# Designing a nanobody against a DUF2750 domain-containing protein

Target, a DUF2750 domain-containing protein from Gammaproteobacteria: MSKLTSDIQANLELFVAETQQSKLVWGMRNEEGWLSCDSTEFENSEVMPFWSSKEDAQTHNVEEWSDFEVLEIPLDIFVEDWLLTLAEDGVLVGTNWNSQLEGKELEPSDLAKMYLD

Starting nanobody, numbered sequentially along the chain: QVQLQESGGGLVQAGGSLRLSCAASGNISNSFVVGWYRQAPGKERELVASITGSGRTYYADSVKGRFTISRDNAKNTVYLQMNSLKPEDTAVYYCAAISLFYWDYSSNDASDWSYWGQGTQVTVSS

Co-folded model of the target and the binder:
């Protein structure tokens, strides 16, 4: 059963906690690349969404996103390589967007800081 | 555009060492993963080792503890140090590169990699 709610900050905190436990991050990819969307909060910005569980990512594998595959990324590669690359590209990160596509959009560096001891 | 050039292959006695180099033309950004594949006669290409832009490494079980992959970003070069070589390490070794975003870490499918070198022969005599 999904733990995601309308409490967007709690969903972000769950993202960090669950990924630290499982050591996995989940995203969506098709033949053209990884899913990205226009930011709802920032003009002219792209956001790439990720989830801390496979099930929560899979709730979005419908309609216009039905051709995406849900794929895992090791947490260490995500934090050390993905977030750095996305920051260099100016791409924001979405964390644990709920079934209504509500969720945080973060600078990659801000998310990376949440994994510091 | 990335072009890859291997060097350092050759004939070596079992128990010996070789160091392979993969020089890239242009600047390999942190967004590229570089790997070494090998292909023995009659076998499929297999991933031997890979290294990310941040320096994270992965090794096939058959080479763990004997091979070391490293990356010198100032020289745009990736190395494969091969120690304690065995006759079963005999193969053509290929350098390959792929964007981090196209890399499927759970699959070692060689067809996914975007750039390849020409290969360098390593022959380990008994």
């Amino acid at each position: 059963m999904s733990k995601l709610t309308s409490d967007i900050q709690a969903n972000l905190e769950l993202f960090v906690a669950e990924t630290q436990q499982s050591k996995l991050v989940w995203g969506m990819r098709n033949e053209e690349g990884w899913l990205s969307c226009d930011s709802t909060e920032f003009e002219n910005s792209e956001v790439m969404p990720f989830w801390s569980s496979k099930e929560d990512a899979q709730t979005h594998n419908v309609e216009e996103w039905s051709d995406f595959e849900v794929l895992e990324i090791p947490l260490d590669i995500f934090v050390e390589d993905w977030l750095l690359t996305l920051a260099e590209d100016g791409v924001l990160v979405g964390t644990n967007w709920n079934s209504q596509l509500e969720g945080k959009e973060l600078e990659p560096s801000d998310l990376a800081k949440m994994y510091l001891d | 555009q990335v072009q890859l050039q291997e060097s350092g292959g050759g004939l070596v006695q079992a128990g010996g060492s070789l160091r392979l180099s993969c020089a890239a033309s242009g600047n390999i950004s942190n967004s590229f993963v570089v790997g070494w594949y090998r292909q023995a006669p009659g076998k499929e290409r297999e991933l031997v080792a890979s290294i990310t832009g941040s320096g994270r490494t992965y090794y096939a079980d058959s080479v763990k503890g004997r091979f070391t992959i490293s990356r010198d970003n100032a020289k745009n070069t990736v190395y494969l140090q091969m120690n304690s070589l065995k006759p079963e390490d005999t193969a053509v070794y290929y350098c390959a590169a792929i964007s981090l975003f196209y890399w499927d870490y759970s699959s070692n499918d060689a067809s996914d990699w975007s750039y390849w070198g020409q290969g360098t022969q390593v022959t380990v005599s008994s």

Every structure and binding effect described here is predicted by computation, and none is measured.

## Y105F

Q: If the binder carries Y105F in CDR3, does its predicted binding get stronger?

A: No, it stays about the same. Tyr105 rests against the target's Glu72 and Pro74, while phenylalanine, lacking the hydroxyl, finds no lasting contact. Those contacts seem to contribute little, and the starting design stays.

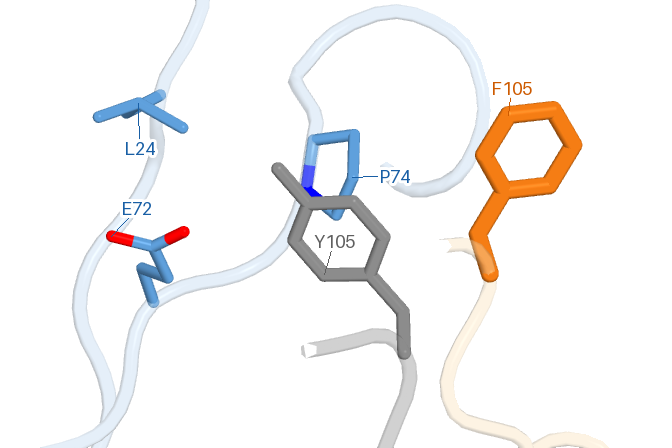
Y105F near the target's Leu24, Glu72 and Pro74, with the old side chain gray, the new one orange and target residues blue. These views use one predicted model apiece and draw its polar contacts as dashes; a bond that most other predictions lack is treated as absent in the text.

## S54R

Q: Suppose we swap in S54R in CDR2. Is that an upgrade for predicted binding?

A: No, a downgrade. Ser54 lies against the target's Glu80 and hydrogen-bonds to Asp81 through both backbone and side chain. Arginine keeps the backbone bond and reaches Leu84 and Glu88, forming a salt bridge with the latter. However, the side-chain bond to Asp81 disappears, as does one from the binder's Gly53. The bridge apparently cannot replace them.

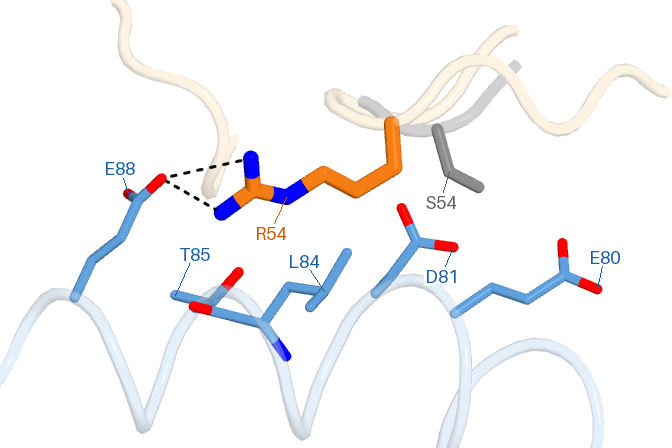
S54R with the target's Glu80, Asp81, Leu84, Thr85 and Glu88.

## L100Q and F101I

Q: Is the target predicted to be bound less tightly after L100Q and F101I in CDR3?

A: Yes, far less tightly. Leu100 ordinarily sits against the target's Asp81 and Trp82, and Phe101 against Trp34, Trp82, Thr85 and Leu86. The mutant cannot be placed reliably on the target, so its contacts are unknown. Adding polarity and removing a ring probably spoils a hydrophobic fit, though neither substitution can be blamed individually.

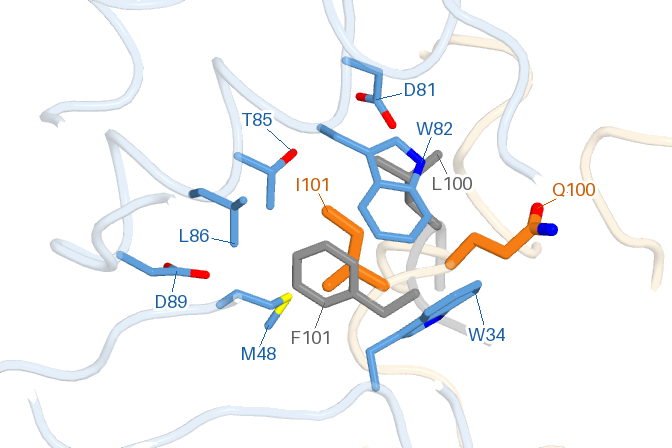
L100Q and F101I with the target's Trp34, Trp82, Thr85 and Leu86.

## N30E

Q: With N30E in CDR1, is predicted binding tightened or loosened?

A: Seemingly neither. Asn30 only grazes the target's Glu88, and glutamate brings a second negative charge close to it. Repulsion might be expected, but this position may be peripheral enough for water to screen it. The starting design remains the best so far.

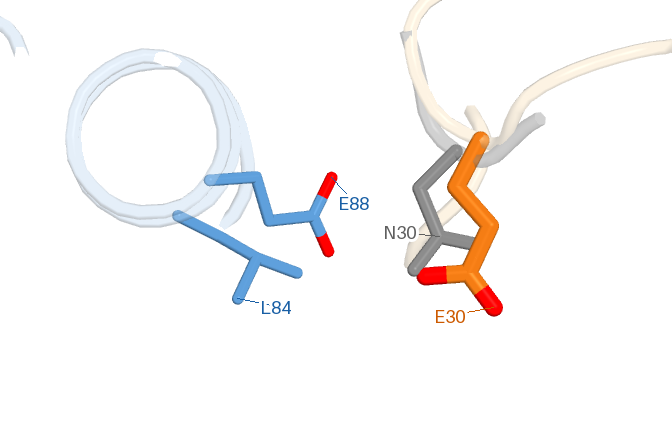
N30E beside the target's Leu84 and Glu88.

## S106Y

Q: Does S106Y in CDR3 undermine the binding predicted for the best design so far?

A: No, it builds on it. Ser106 has no consistent contact, whereas tyrosine lies against the target's Glu72 and hydrogen-bonds to it. The longer side chain plausibly spans a gap that serine cannot. The binder's Asn30 also gains contact and a hydrogen bond with the target's Glu88. S106Y is carried forward.

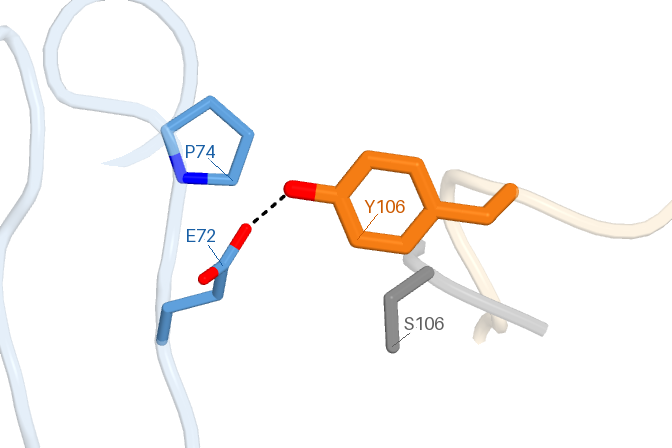
S106Y beside the target's Glu72 and Pro74.

## F101W and Y105W

Q: If the binder carries F101W and Y105W, does its modelled binding get stronger?

A: No, it weakens instead. Trp101 touches the same target residues as Phe101. In the best design so far, Tyr105 lies against the target's Ile73, Pro74 and Ile77 and hydrogen-bonds to Trp82. Trp105 keeps all these neighbors but loses the bond. That loss or crowding by the larger rings could be responsible, and the paired substitutions leave the cause open.

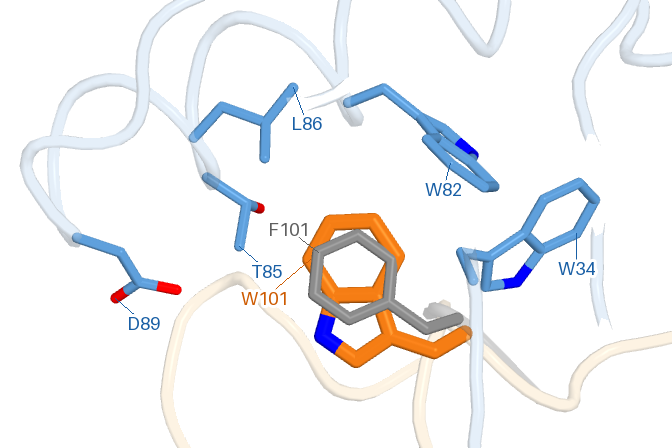
F101W with the target's Trp34, Trp82, Thr85, Leu86 and Asp89.

## S31T

Q: Suppose we swap in S31T in CDR1. Is that a predicted upgrade?

A: No, a downgrade. Ser31 just brushes the target's Thr85, and threonine, with its extra methyl group, presses against it. Meanwhile the binder's Phe101 loses its packing against the target's Trp34 and Trp82 and meets Met48. The added bulk may shift CDR3 unfavorably, so closer contact in one place need not help overall.

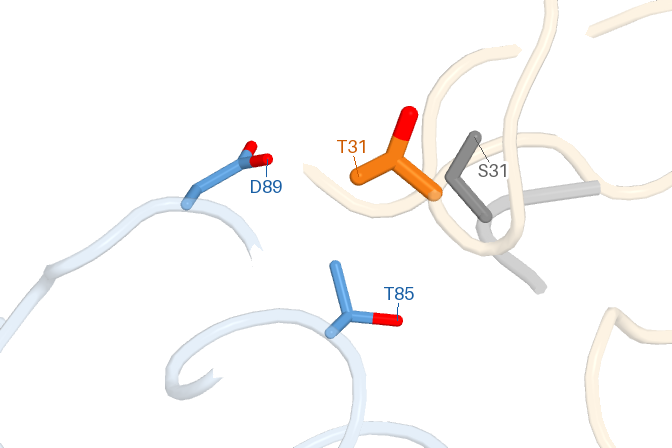
S31T near the target's Thr85 and Asp89.

## L100I

Q: Is the target predicted to be bound less tightly after L100I?

A: No, about equally tightly. Leu100 contacts the target's Asp81 and Trp82, while isoleucine keeps Asp81 and trades Trp82 for Thr85. The position appears to accept either shape of this similarly sized hydrophobic side chain. Leucine is retained.

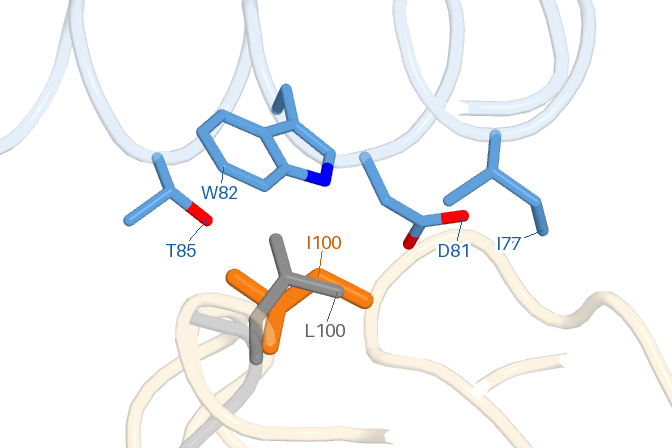
L100I with the target's Ile77, Asp81, Trp82 and Thr85.

## S54N

Q: With S54N, is modelled binding tightened or loosened?

A: Loosened, by the look of it. Asparagine bonds to the backbone of the target's Glu80 and touches Leu84, but gives up both of serine's bonds to Asp81. The binder's Gly53 loses its bond there too, and some CDR3 packing goes, although Arg56 gains a salt bridge to Asp81. As with arginine, a larger residue seems to disrupt the loop's close fit around this aspartate.

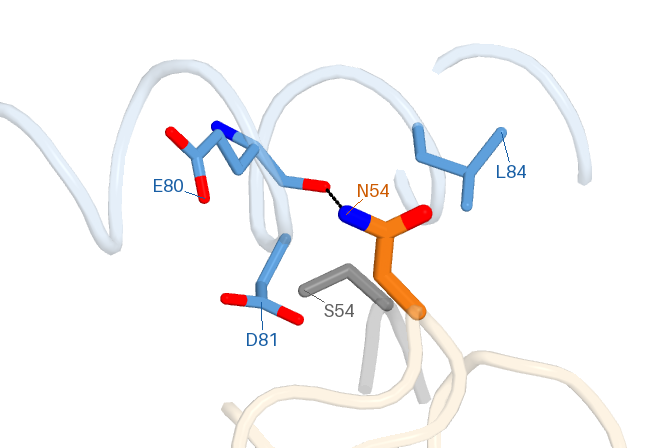
S54N with the target's Glu80, Asp81 and Leu84.

## F101E

Q: Does F101E undermine the binding predicted for the best design so far?

A: Yes, it undermines it. Glutamate has only a backbone-to-backbone hydrogen bond with the target's Trp34, and the ring's packing against Trp34, Trp82, Thr85 and Leu86 is gone. The binder's Tyr102 gains contacts while Asn30 loses some. A carboxylate is probably a poor match for this largely hydrophobic patch, which also has the target's Asp89 nearby.

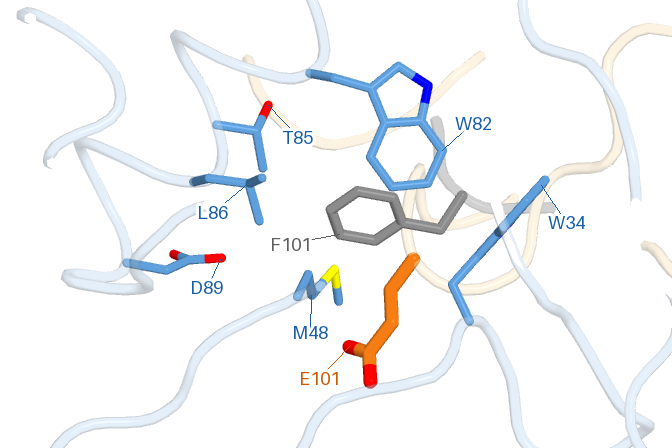
F101E with the target's Trp34, Trp82, Thr85, Leu86 and Asp89.

## W103V

Q: If the binder carries W103V in CDR3, does its computed binding get stronger?

A: No, it weakens. Trp103 leans on the target's Ile77, while valine makes no stable contact. Other contacts vanish too, including the bond from the binder's Gly53 to the target's Asp81. The large ring likely supplies reach and helps steady the surrounding loops.

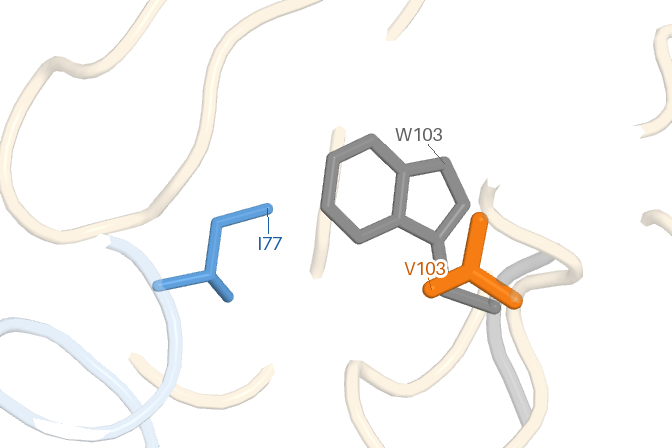
W103V beside the target's Ile77.

## F101Y

Q: Suppose we swap in F101Y. Is that an upgrade for predicted binding?

A: Yes, an upgrade. Tyrosine keeps the packing against the target's Thr85 and Leu86, exchanges Trp34 and Trp82 for Met48 and Asp89, and hydrogen-bonds to Asp89. Its backbone pairs with that of Trp34. The binder's Leu100 and Tyr102 gain contacts, while Asn30 and Tyr105 lose some. A ring tipped with a hydroxyl seems well suited to a hydrophobic patch edged by an acid. F101Y joins S106Y in the best design so far.

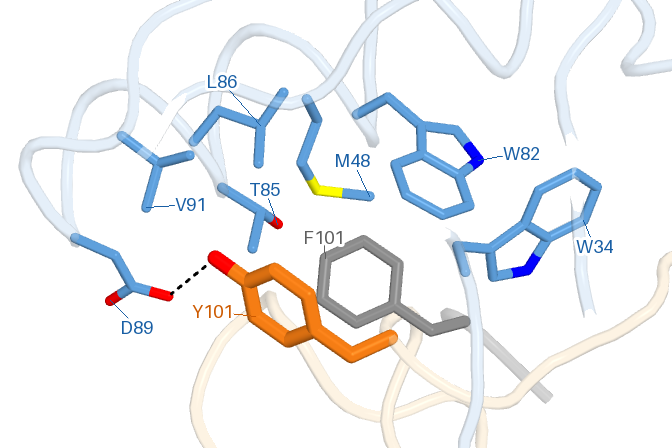
F101Y with the target's Trp34, Met48, Thr85, Leu86 and Asp89.

## N30R

Q: Is the target predicted to be bound less tightly after N30R?

A: No, about equally tightly. Asn30 skims the target's Leu84, Thr85 and Glu88, whereas arginine settles against Leu84 and forms a salt bridge with Glu88. Neither charge tested here makes a clear difference, which fits an exposed position where water competes for the interaction. Asparagine stays.

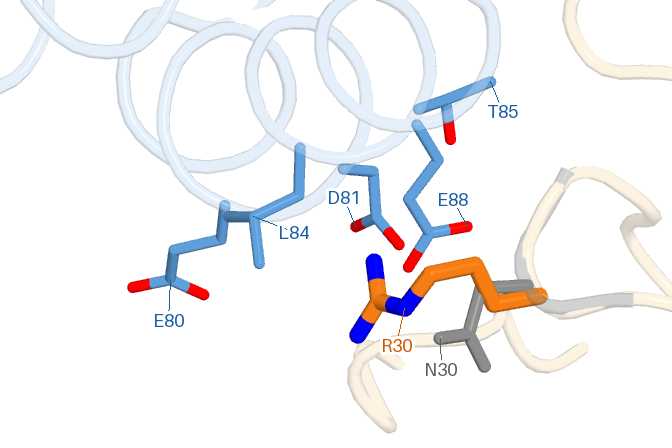
N30R with the target's Leu84, Thr85 and Glu88.

## Y102K

Q: With Y102K in CDR3, is computed binding tightened or loosened?

A: Seemingly neither. Lysine loses tyrosine's contacts with the target's Glu32 and Gly33 but preserves the hydrogen bond from its own backbone to the target's Arg29. This suggests that the backbone matters more here than the ring. The substitution is not kept.

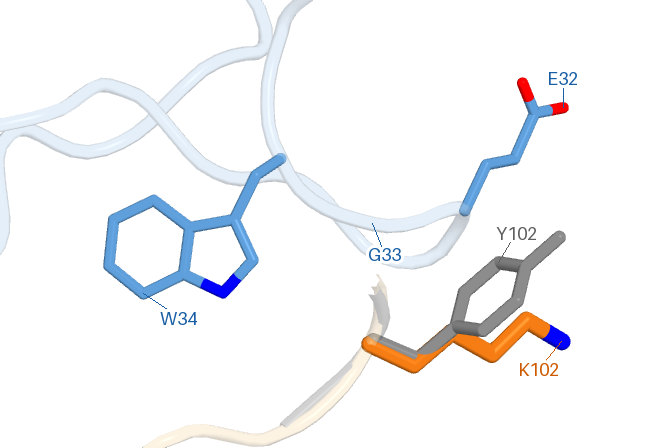
Y102K near the target's Glu32, Gly33 and Trp34.

## V34L and R56H

Q: Do V34L in CDR1 and R56H in CDR2 undermine the binding predicted for the best design so far?

A: No, they build on it. The binder's residue 34 has no regular target contact as valine or leucine. His56 preserves arginine's packing against the target's Asp76 and Ile77, but a hydrogen bond to Glu80 replaces the salt bridges to Asp76 and Glu80. The contacts do not explain the gain. Histidine might fit more neatly, or leucine might support the loops from within. Both are carried forward, with the credit undivided.

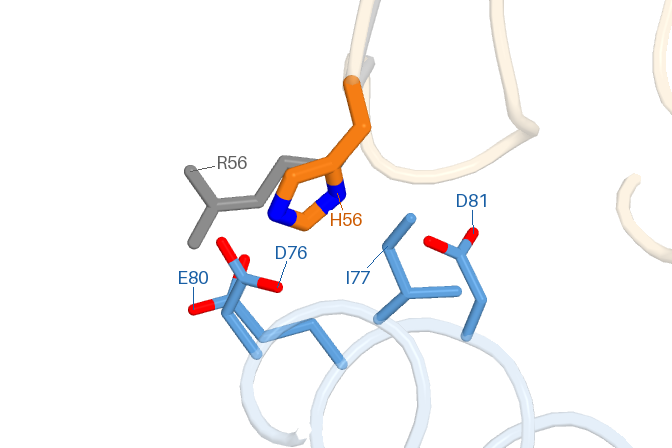
R56H with the target's Asp76, Ile77, Glu80 and Asp81.

## S54G and Y101K

Q: If the binder carries S54G and Y101K, does its predicted binding get stronger?

A: No, it weakens greatly. Gly54 keeps its backbone bond to the target's Asp81 but loses serine's side-chain bond and the contact with Glu80. Lys101 still meets the target's Trp34 and Met48 and forms a salt bridge with Asp89, yet no longer covers Thr85 and Leu86. Either loss could matter, and the bridge does not rescue the pair.

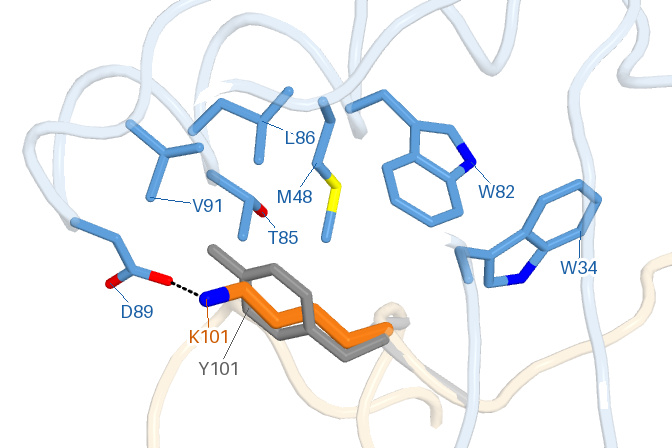
Y101K with the target's Trp34, Met48, Thr85, Leu86 and Asp89.

## What this target wants from a binder

The best design overall carries V34L, R56H, F101Y and S106Y. It is predicted to bind far better than the starting nanobody, with a confidently modelled interface.

Final sequence: QVQLQESGGGLVQAGGSLRLSCAASGNISNSFVLGWYRQAPGKERELVASITGSGHTYYADSVKGRFTISRDNAKNTVYLQMNSLKPEDTAVYYCAAISLYYWDYYSNDASDWSYWGQGTQVTVSS

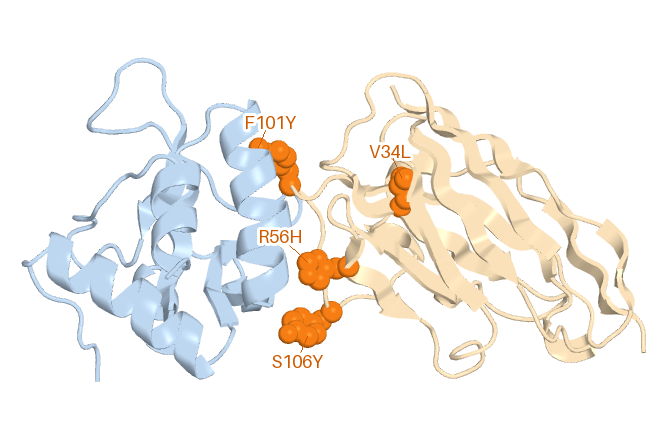
The final complex, with the target pale blue, the binder pale orange and side chains that differ from the start as orange spheres.

The predictions favor a compact CDR2 in which Thr52, Gly53 and Ser54 all hydrogen-bond to the target's Asp81. Nearby, His56 does well against the target's Asp76, Ile77 and Glu80, though it is tested only together with Leu34.

In CDR3, they favor leucine or isoleucine at 100 and tyrosine at 101, where the ring covers the target's Met48, Thr85 and Leu86 and the hydroxyl can reach Asp89. They also favor the bulk of Trp103 against the target's Ile77 and a Tyr106 that bonds to Glu72. Binder positions 30 and 102 look tolerant, as does phenylalanine at 105 in the starting design.

The predictions argue against enlarging Ser31 or Ser54, shrinking Trp103, placing a charge at 101, or putting tryptophan at both 101 and 105. Although the target's surface is acidic, no mutant that adds a salt bridge improves predicted binding. Close packing and well-placed hydrogen bonds appear to count for more.